The target was a polyketide cyclase/dehydrase and lipid transport protein from Atopomonas, or possibly one domain of it: MPCPEGFIRIHSQAEIACSPAELFHYVTTPARWKEWHHSSLRTGPGAEQPLGVGARFEEDIRAGAVNAHLHWHVDHVQPEQCWIARADGTLGIELTLRYDFTNAPNGVLFQRTLDYRSRHPLLHWLHRLVLRHKVEKESAQALRELQKQIAQGMHR

The starting design was a 63-residue, three-helix minibinder: SKLEELARAYRAASPEEKRLIRRQFEGFLIVFEENDDDEDVSEEEREEARAFLREMLRLMRSD

A model of the two together, with the target as the first chain:
Amino acid sequence: MPCPEGFIRIHSQAEIACSPAELFHYVTTPARWKEWHHSSLRTGPGAEQPLGVGARFEEDIRAGAVNAHLHWHVDHVQPEQCWIARADGTLGIELTLRYDFTNAPNGVLFQRTLDYRSRHPLLHWLHRLVLRHKVEKESAQALRELQKQIAQGMHR
Amino acid sequence: SKLEELARAYRAASPEEKRLIRRQFEGFLIVFEENDDDEDVSEEEREEARAFLREMLRLMRSD
């Protein structure tokens, strides 16, 4: 899926040693994101189970110096294959989050694609110039933490 | 220049938007200074980002 014009794309991937069903269940439960993605501080009610199409939830994030409150909705779900959600938030932030799940010899190839922008040109440049590298690093760290949580059985 | 274009966008923003924008820039400068030894970012990239943050904050303060 091509990156929408004007968006910044952050892509990360990792092989995760668990079944597609277990991984899908864990990562599509937003109340548990804080366990492996440390930019996720908390979610509002209704996010304590896997979310399907049309589900809505809120999230507070902190990425670098950016604190934001996000309003999410789930756009697309192919069980154990794909999960797409979109958010709008503080200061005109817009996000699309896509999870892809592909079978791998020892588990699942998990791909996480985040497209984001700010509608304010000044903030967009700030995010592109300063924030992008930080988000890339945090996204890669999140997938390493996800591997660790699953290897220790903490996702259950 | 890009800086002049962005300064014009800032000056056109509402007072509330200006305050929020300034706060983000100030926050990033602090975080950026605290992570100055991040080996995954080239020195050229750091200097470019640092210069951008400082110059925009200077222009915002003169508004």

The site centred on a helical stretch of the target presenting Pro121, Leu122, Leu123, Trp125, Leu126, Leu129, Val130 and Leu131. Target Ala65, Val66 and Leu91 extended this hydrophobic surface, and His120, His133, Lys134 and Lys137 gave it polar margins. All structures and binding effects described here were computed rather than measured, and remain predictions however plausible they seem.

In round 1, Ala9Gly was predicted to leave binding essentially unchanged. Binder Ala9, in helix 1, had only grazed target Pro121, and glycine made no lasting contact. Although the pose shifted, the methyl group seemed to contribute little. The starting sequence remained the working design.

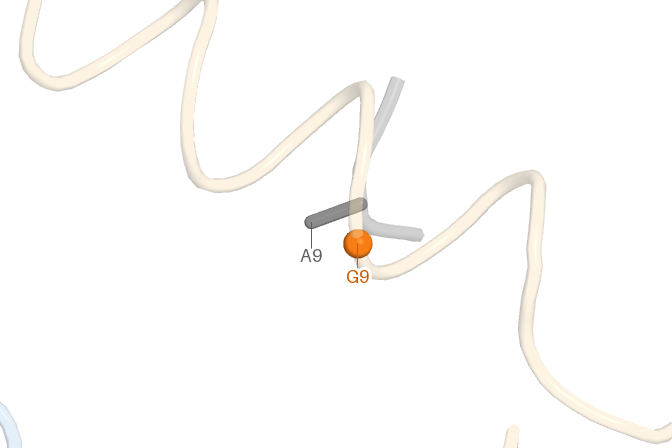
Ala9Gly is shown with the old binder laid onto the new pose, the old side chain gray and the new orange; target residues, otherwise blue, are too distant to be drawn. Dashes in these pictures mark polar contacts in a single prediction; the text counts only contacts that most of the models share.

The round 2 variant, Lys2Glu with Asp40Glu, Val41Ala and Phe52Val, was expected to bind about as well as the working design. Binder Val52 kept target Trp125 but lost Leu129, and both altered loop residues left target His133. A new hydrogen bond from binder Glu2 to target Trp125 may have compensated. The changes were not kept.

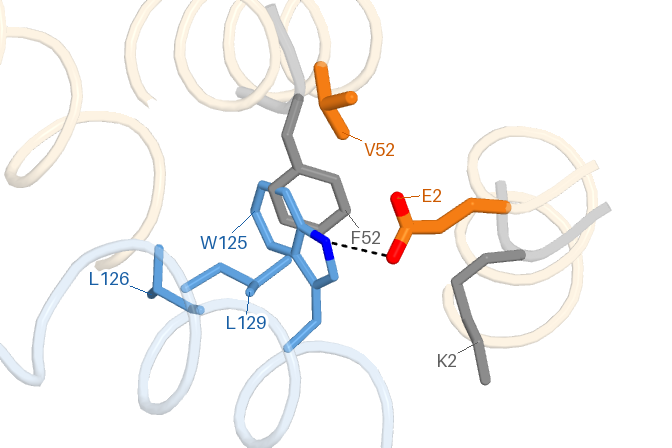
Lys2Glu and Phe52Val are shown with target Trp125, Leu126 and Leu129.

After Leu6Asp in round 3, predicted affinity held. The helix 1 leucine had rested against target Pro121, Leu122 and Trp125, whereas aspartate reached only Leu122. This suggested that a large hydrophobic side chain was dispensable there, but the change was not adopted.

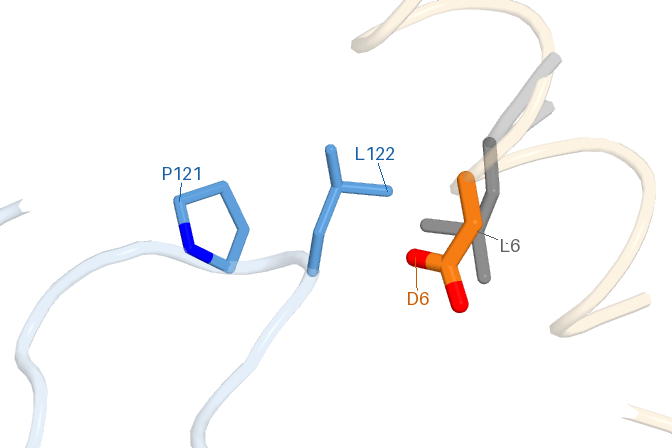
Leu6Asp is shown with target Pro121 and Leu122, the old binder laid onto the new pose.

When Tyr10Gly, Asp38Ala, Asp40Leu and Glu48Leu were made in round 4, predicted binding was poorer, and they were discarded. Binder Tyr10 had contacted target Leu122, while the acidic residues had brushed target His133 or Leu129. The variant could not be placed reliably, so its contacts offered no explanation.

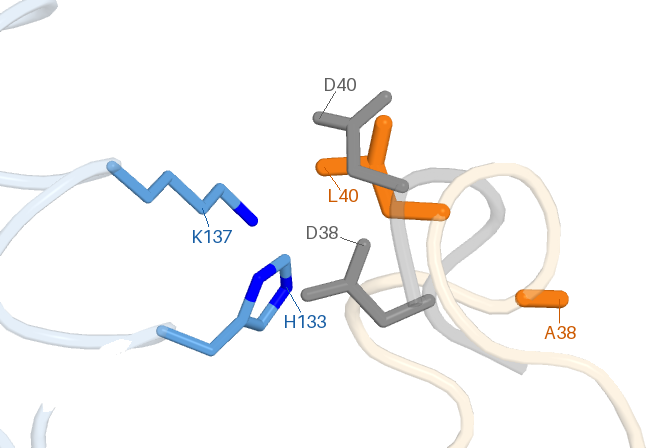
Asp40Leu and Asp38Ala are shown with target His133 and Lys137.

In the presence of Val31Ile, in round 5, modelled binding appeared enhanced. This helix 2 position moved its contact from target Ala65 to Gly64, which binder Phe28 now also reached. The extra carbon may have improved the fit against these small residues. Val31Ile entered the working design.

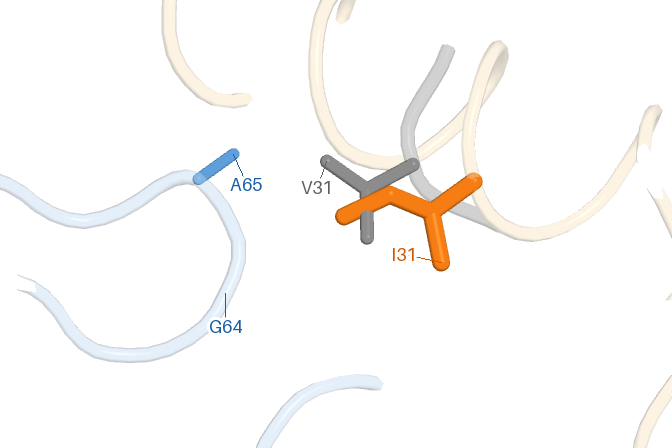
Val31Ile is shown with target Gly64 and Ala65.

Round 6 set Phe28Met with Leu53Ile against the working design, and predicted binding was inferior. Binder Met28 retained target Ala65, Leu126, Val130 and Leu131 but lost Gly64 and Val66, while position 53 stayed on target Val130. A flexible chain may have filled this space less well than a ring, although neither change was isolated. Both were dropped.

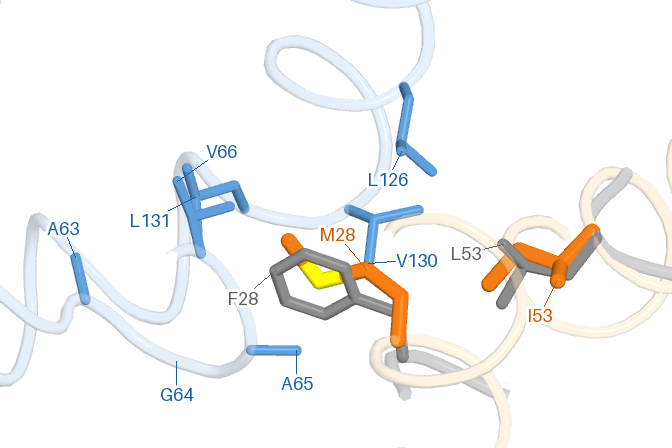
Phe28Met and Leu53Ile are shown with target Ala63 to Val66, Leu126, Val130 and Leu131.

In round 7, Leu3Trp with Glu55Asn was predicted to strengthen binding. Binder Leu3 had made no stable contact, but the larger indole reached target Leu122, plausibly covering more hydrophobic surface. Position 55 remained out of contact, and binder Gln24 gained a hydrogen bond to the backbone of target Asn67. Both changes were carried forward, their separate contributions unknown.

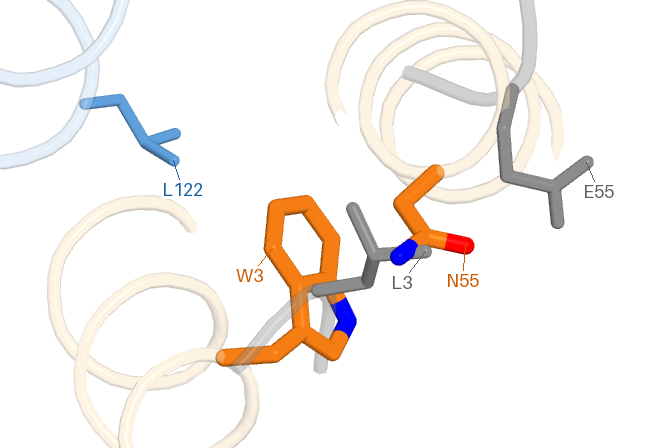
Leu3Trp and Glu55Asn are shown with target Leu122.

The Ile21Leu variant of round 8 was expected to bind less avidly than the working design. In helix 2, leucine kept target Leu123 and added Leu91, but binder Trp3 lost target Leu122, and binder Leu6 lost target Pro121 and Trp125. The altered branching may have unsettled helix 1 in this background. Ile21 was retained.

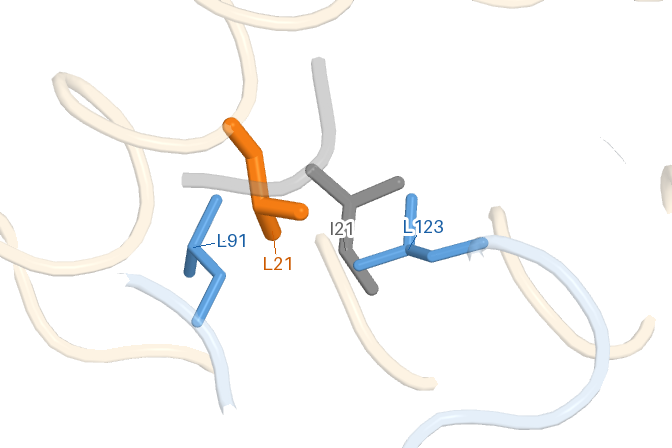
Ile21Leu is shown with target Leu91 and Leu123.

As a result of Phe28Tyr, Ile31Phe, Phe32Leu and Val41Ser in round 9, predicted affinity decreased sharply. Binder Tyr28 formed hydrogen bonds to the backbone of target Ala63 and Ala65, but position 31 exchanged target Val66, Val130 and Leu131 for Lys134, and Ser41 scarcely reached target His133. Lost hydrophobic packing may have outweighed the new bonds. The set was rejected.

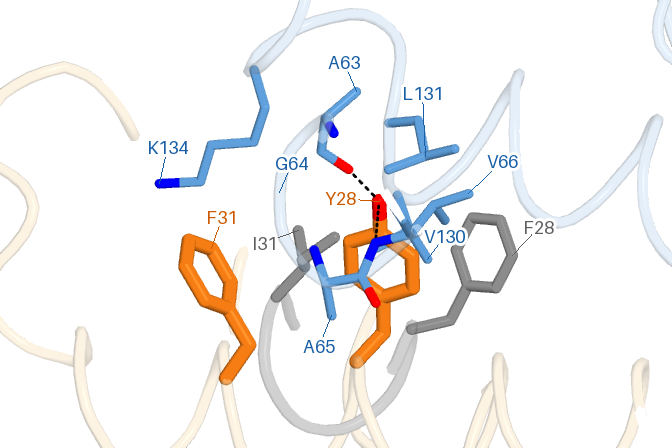
Phe28Tyr and Ile31Phe are shown with target Ala63 to Val66, Val130, Leu131 and Lys134.

When Lys2Glu and Ala13Glu were made in round 10, predicted binding was much poorer. Binder Glu13, at a previously unengaged loop position, formed a hydrogen bond to target His120, but binder Glu17 lost that partner. Position 2 loosened from target Trp125, and binder Trp3 left target Leu122. These losses may have dominated, and neither change was kept.

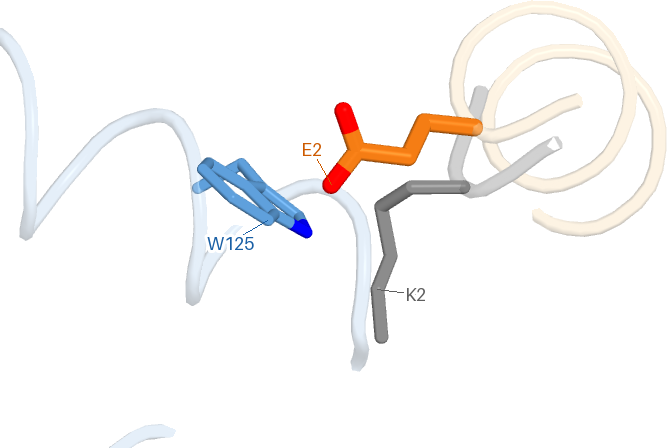
Lys2Glu is shown with target Trp125.

In the presence of Lys2Glu and Asn35Ile, in round 11, modelled binding appeared greatly diminished. Binder Glu2 still lay against target Trp125. Binder Asn35 had formed a hydrogen bond to the backbone of target Val130, which the isoleucine side chain, now against target His133, could not supply. That loss offered a possible explanation, and the pair was dropped.

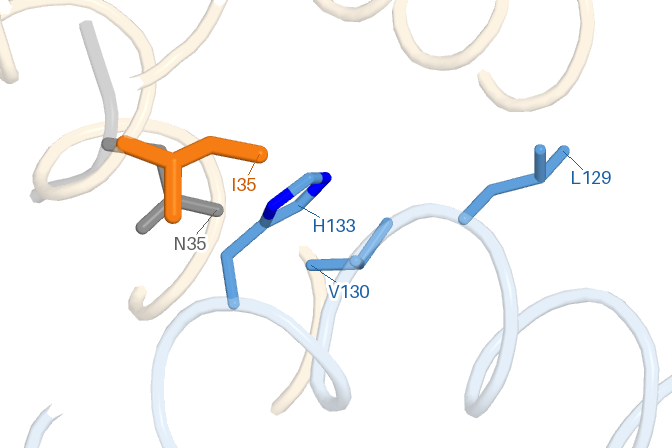
Asn35Ile is shown with target Leu129, Val130 and His133.

Round 12 compared Leu6Ile plus Glu34Met with the working design, and predicted binding was far inferior. Binder Ile6 lost target Pro121, and neutral Met34 could not keep the salt bridge to target Lys134. Because position 6 had tolerated aspartate, the missing charge seemed the likelier cause, though it was not tested alone. Neither change was adopted.

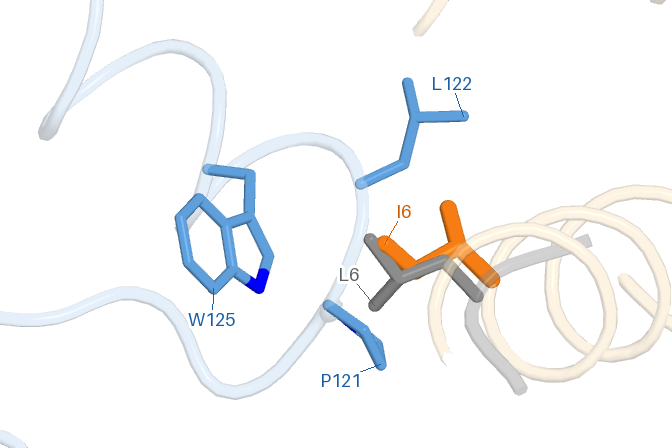
Leu6Ile is shown with target Pro121, Leu122 and Trp125.

In round 13, Phe52Val alone was predicted to weaken binding greatly, and it was rejected. The helix 3 ring had spanned target Trp125, Leu126 and Leu129, whereas the shorter valine reached only Trp125. Since the change had been tolerated in round 2, its cost apparently depended on the surrounding sequence.

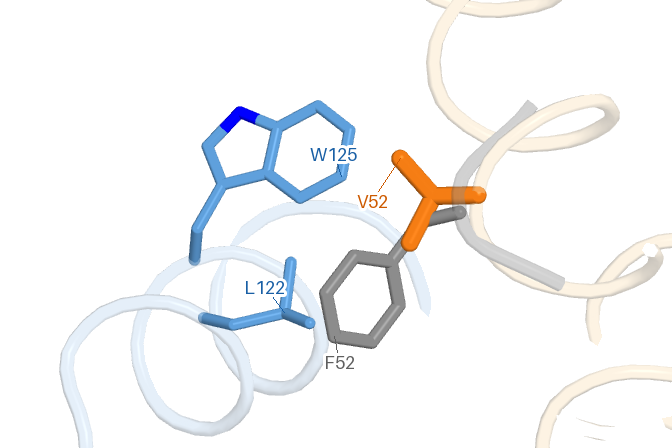
Phe52Val is shown with target Leu122 and Trp125, the old binder laid onto the new pose.

The round 14 variant, Leu6Ala with Glu48Arg, was expected to bind more avidly than the working design. Binder Ala6 kept target Pro121 and Leu122 but released Trp125, and position 48 stayed against target Leu129. These contacts did not explain the gain, though position 6 again seemed not to need bulk. Both changes were carried forward.

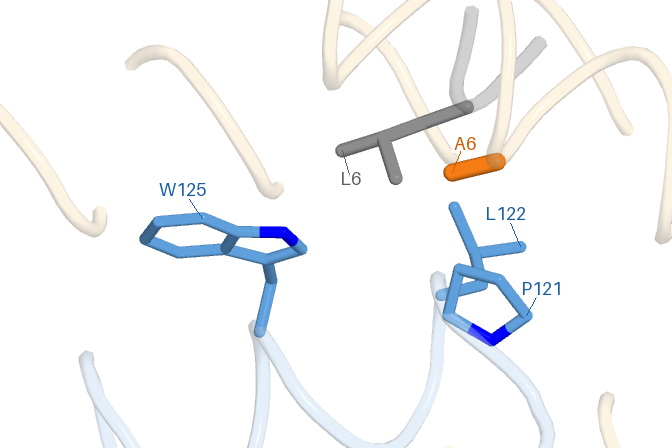
Leu6Ala is shown with target Pro121, Leu122 and Trp125.

As a result of Ile21Leu, Phe28His, Glu45Ala and Met56Leu in round 15, predicted affinity increased. Binder Leu21 kept target Leu91 and exchanged Leu123 for His120 and Leu122. Binder His28, also a flat ring, preserved contact with target Val66, Leu126, Val130 and Leu131. Position 45 stayed out of contact, position 56 kept target Leu122 and Leu126, and binder Glu5 gained a hydrogen bond to target Trp125. All four changes were adopted, including the previously unfavourable Ile21Leu, but none could be credited individually.

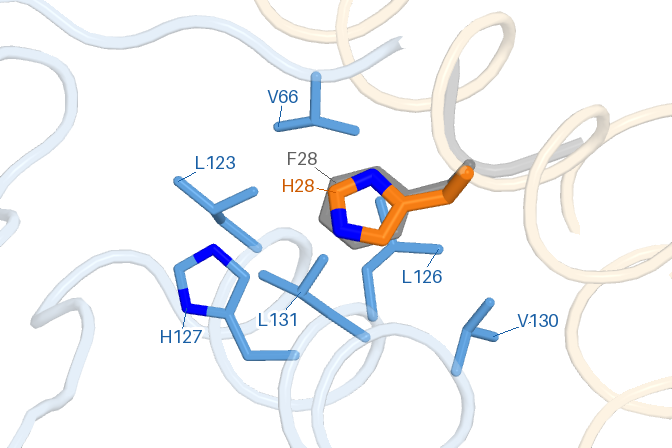
Phe28His is shown with target Val66, Leu123, Leu126, His127, Val130 and Leu131.

When Asp36Ile and Phe52Val were made in round 16, predicted binding was much poorer. The pose shifted, and binder Val52 lost target Trp125 and Leu129 while gaining Leu122. Binder Ile36 added only a glancing contact with target Val130. As in round 13, removing the ring was a plausible cause, and the pair was discarded.

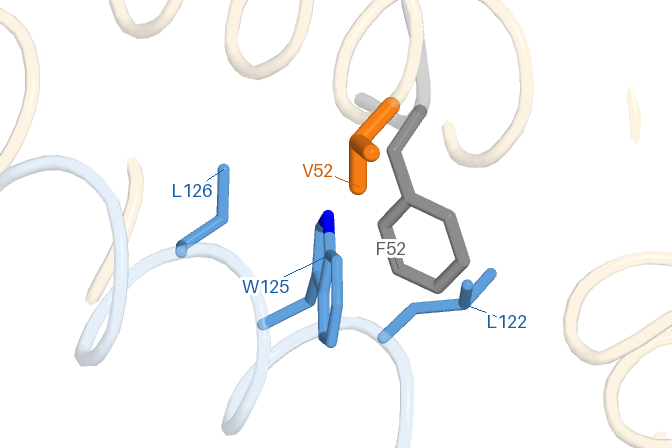
Phe52Val is shown with target Leu122, Trp125 and Leu126, the old binder laid onto the new pose.

In the presence of Ile30Leu, Glu34Met, Asp38Glu and Phe52Met, in round 17, modelled binding appeared greatly diminished. Besides the Phe52 ring, the changes replaced binder Ile30, which had contacted target Ala65, and binder Asp38, which had made a hydrogen bond to target His133 and a salt bridge to Lys137. No dependable pose emerged to indicate which mattered, and none was kept.

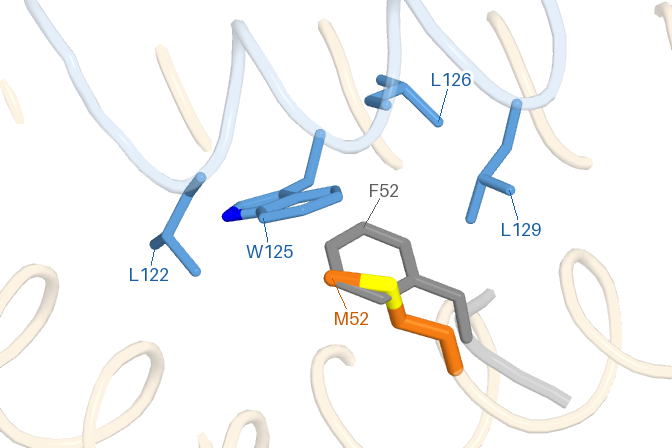
Phe52Met is shown with target Leu122, Trp125, Leu126 and Leu129.

Round 18 set Tyr10Arg against the working design, and predicted binding was far inferior. The helix 1 tyrosine had lain against target Leu122, a surface probably less suited to a flexible, charged side chain. As when Tyr10 was replaced in round 4, the binder's placement was uncertain. Tyrosine was retained.

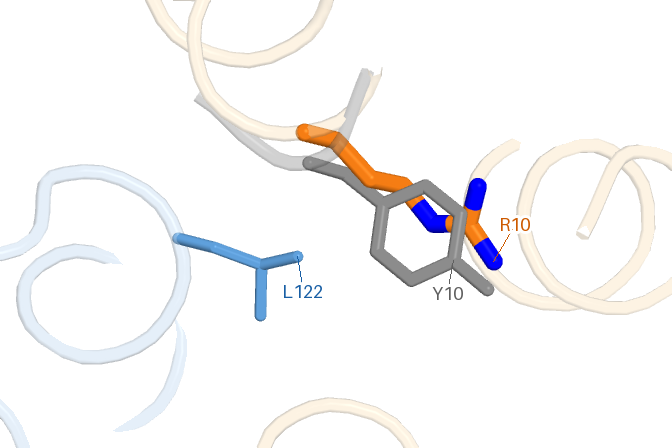
Tyr10Arg is shown with target Leu122, the variant laid onto the earlier design's pose.

In round 19, Asn35Ile alone was predicted to weaken binding greatly, and it was rejected. Isoleucine settled against target Val130 and His133, which asparagine had only skimmed, but binder Glu5 lost its hydrogen bond to target Trp125 and binder Leu21 left target Leu122. Together with round 11, this suggested that a branched hydrophobic residue at this end of helix 2 disturbed the wider fit.

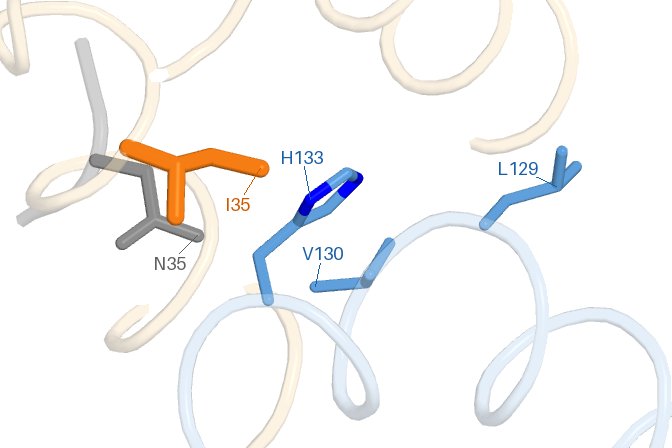
Asn35Ile is shown with target Leu129, Val130 and His133.

The best design overall came from round 15 and was predicted to bind far better than the start. It carried Leu3Trp, Leu6Ala, Ile21Leu, Phe28His, Val31Ile, Glu45Ala, Glu48Arg, Glu55Asn and Met56Leu: SKWEEAARAYRAASPEEKRLLRRQFEGHLIIFEENDDDEDVSEEARERARAFLRNLLRLMRSD

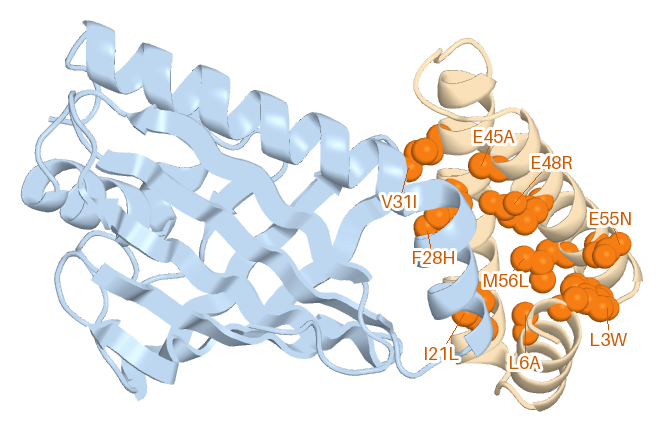
The final complex is shown with the target pale blue, the binder pale orange and side chains that differ from the start as orange spheres.

The predictions favoured a binder that covered the target's hydrophobic helical face with aromatic and aliphatic side chains. Binder Tyr10 lay on target Leu122, binder Phe52 spanned target Trp125, Leu126 and Leu129, and binder Leu53 and Leu56 extended the cover. In helix 2, they favoured a phenylalanine or histidine ring at position 28 and isoleucine at 31, both bridging target Val66 and Val130. Val31Ile was the only gain traced to a single change. Alanine sufficed at binder position 6, and the preference at 21 depended on the accompanying changes.

At the margins, the favoured design used polar binder residues: Glu5 against target Trp125, Gln24 against the backbone of target Asn67, and Asp38 against target His133 and Lys137. The predictions argued against arginine at binder position 10, isoleucine at 35 and, in the improved designs, valine at 52. Less directly, because they were tried only in combination, methionine at 34, methionine or tyrosine at 28 and phenylalanine at 31 were also disfavoured. A new local contact was often not enough to improve predicted binding when established contacts elsewhere were lost.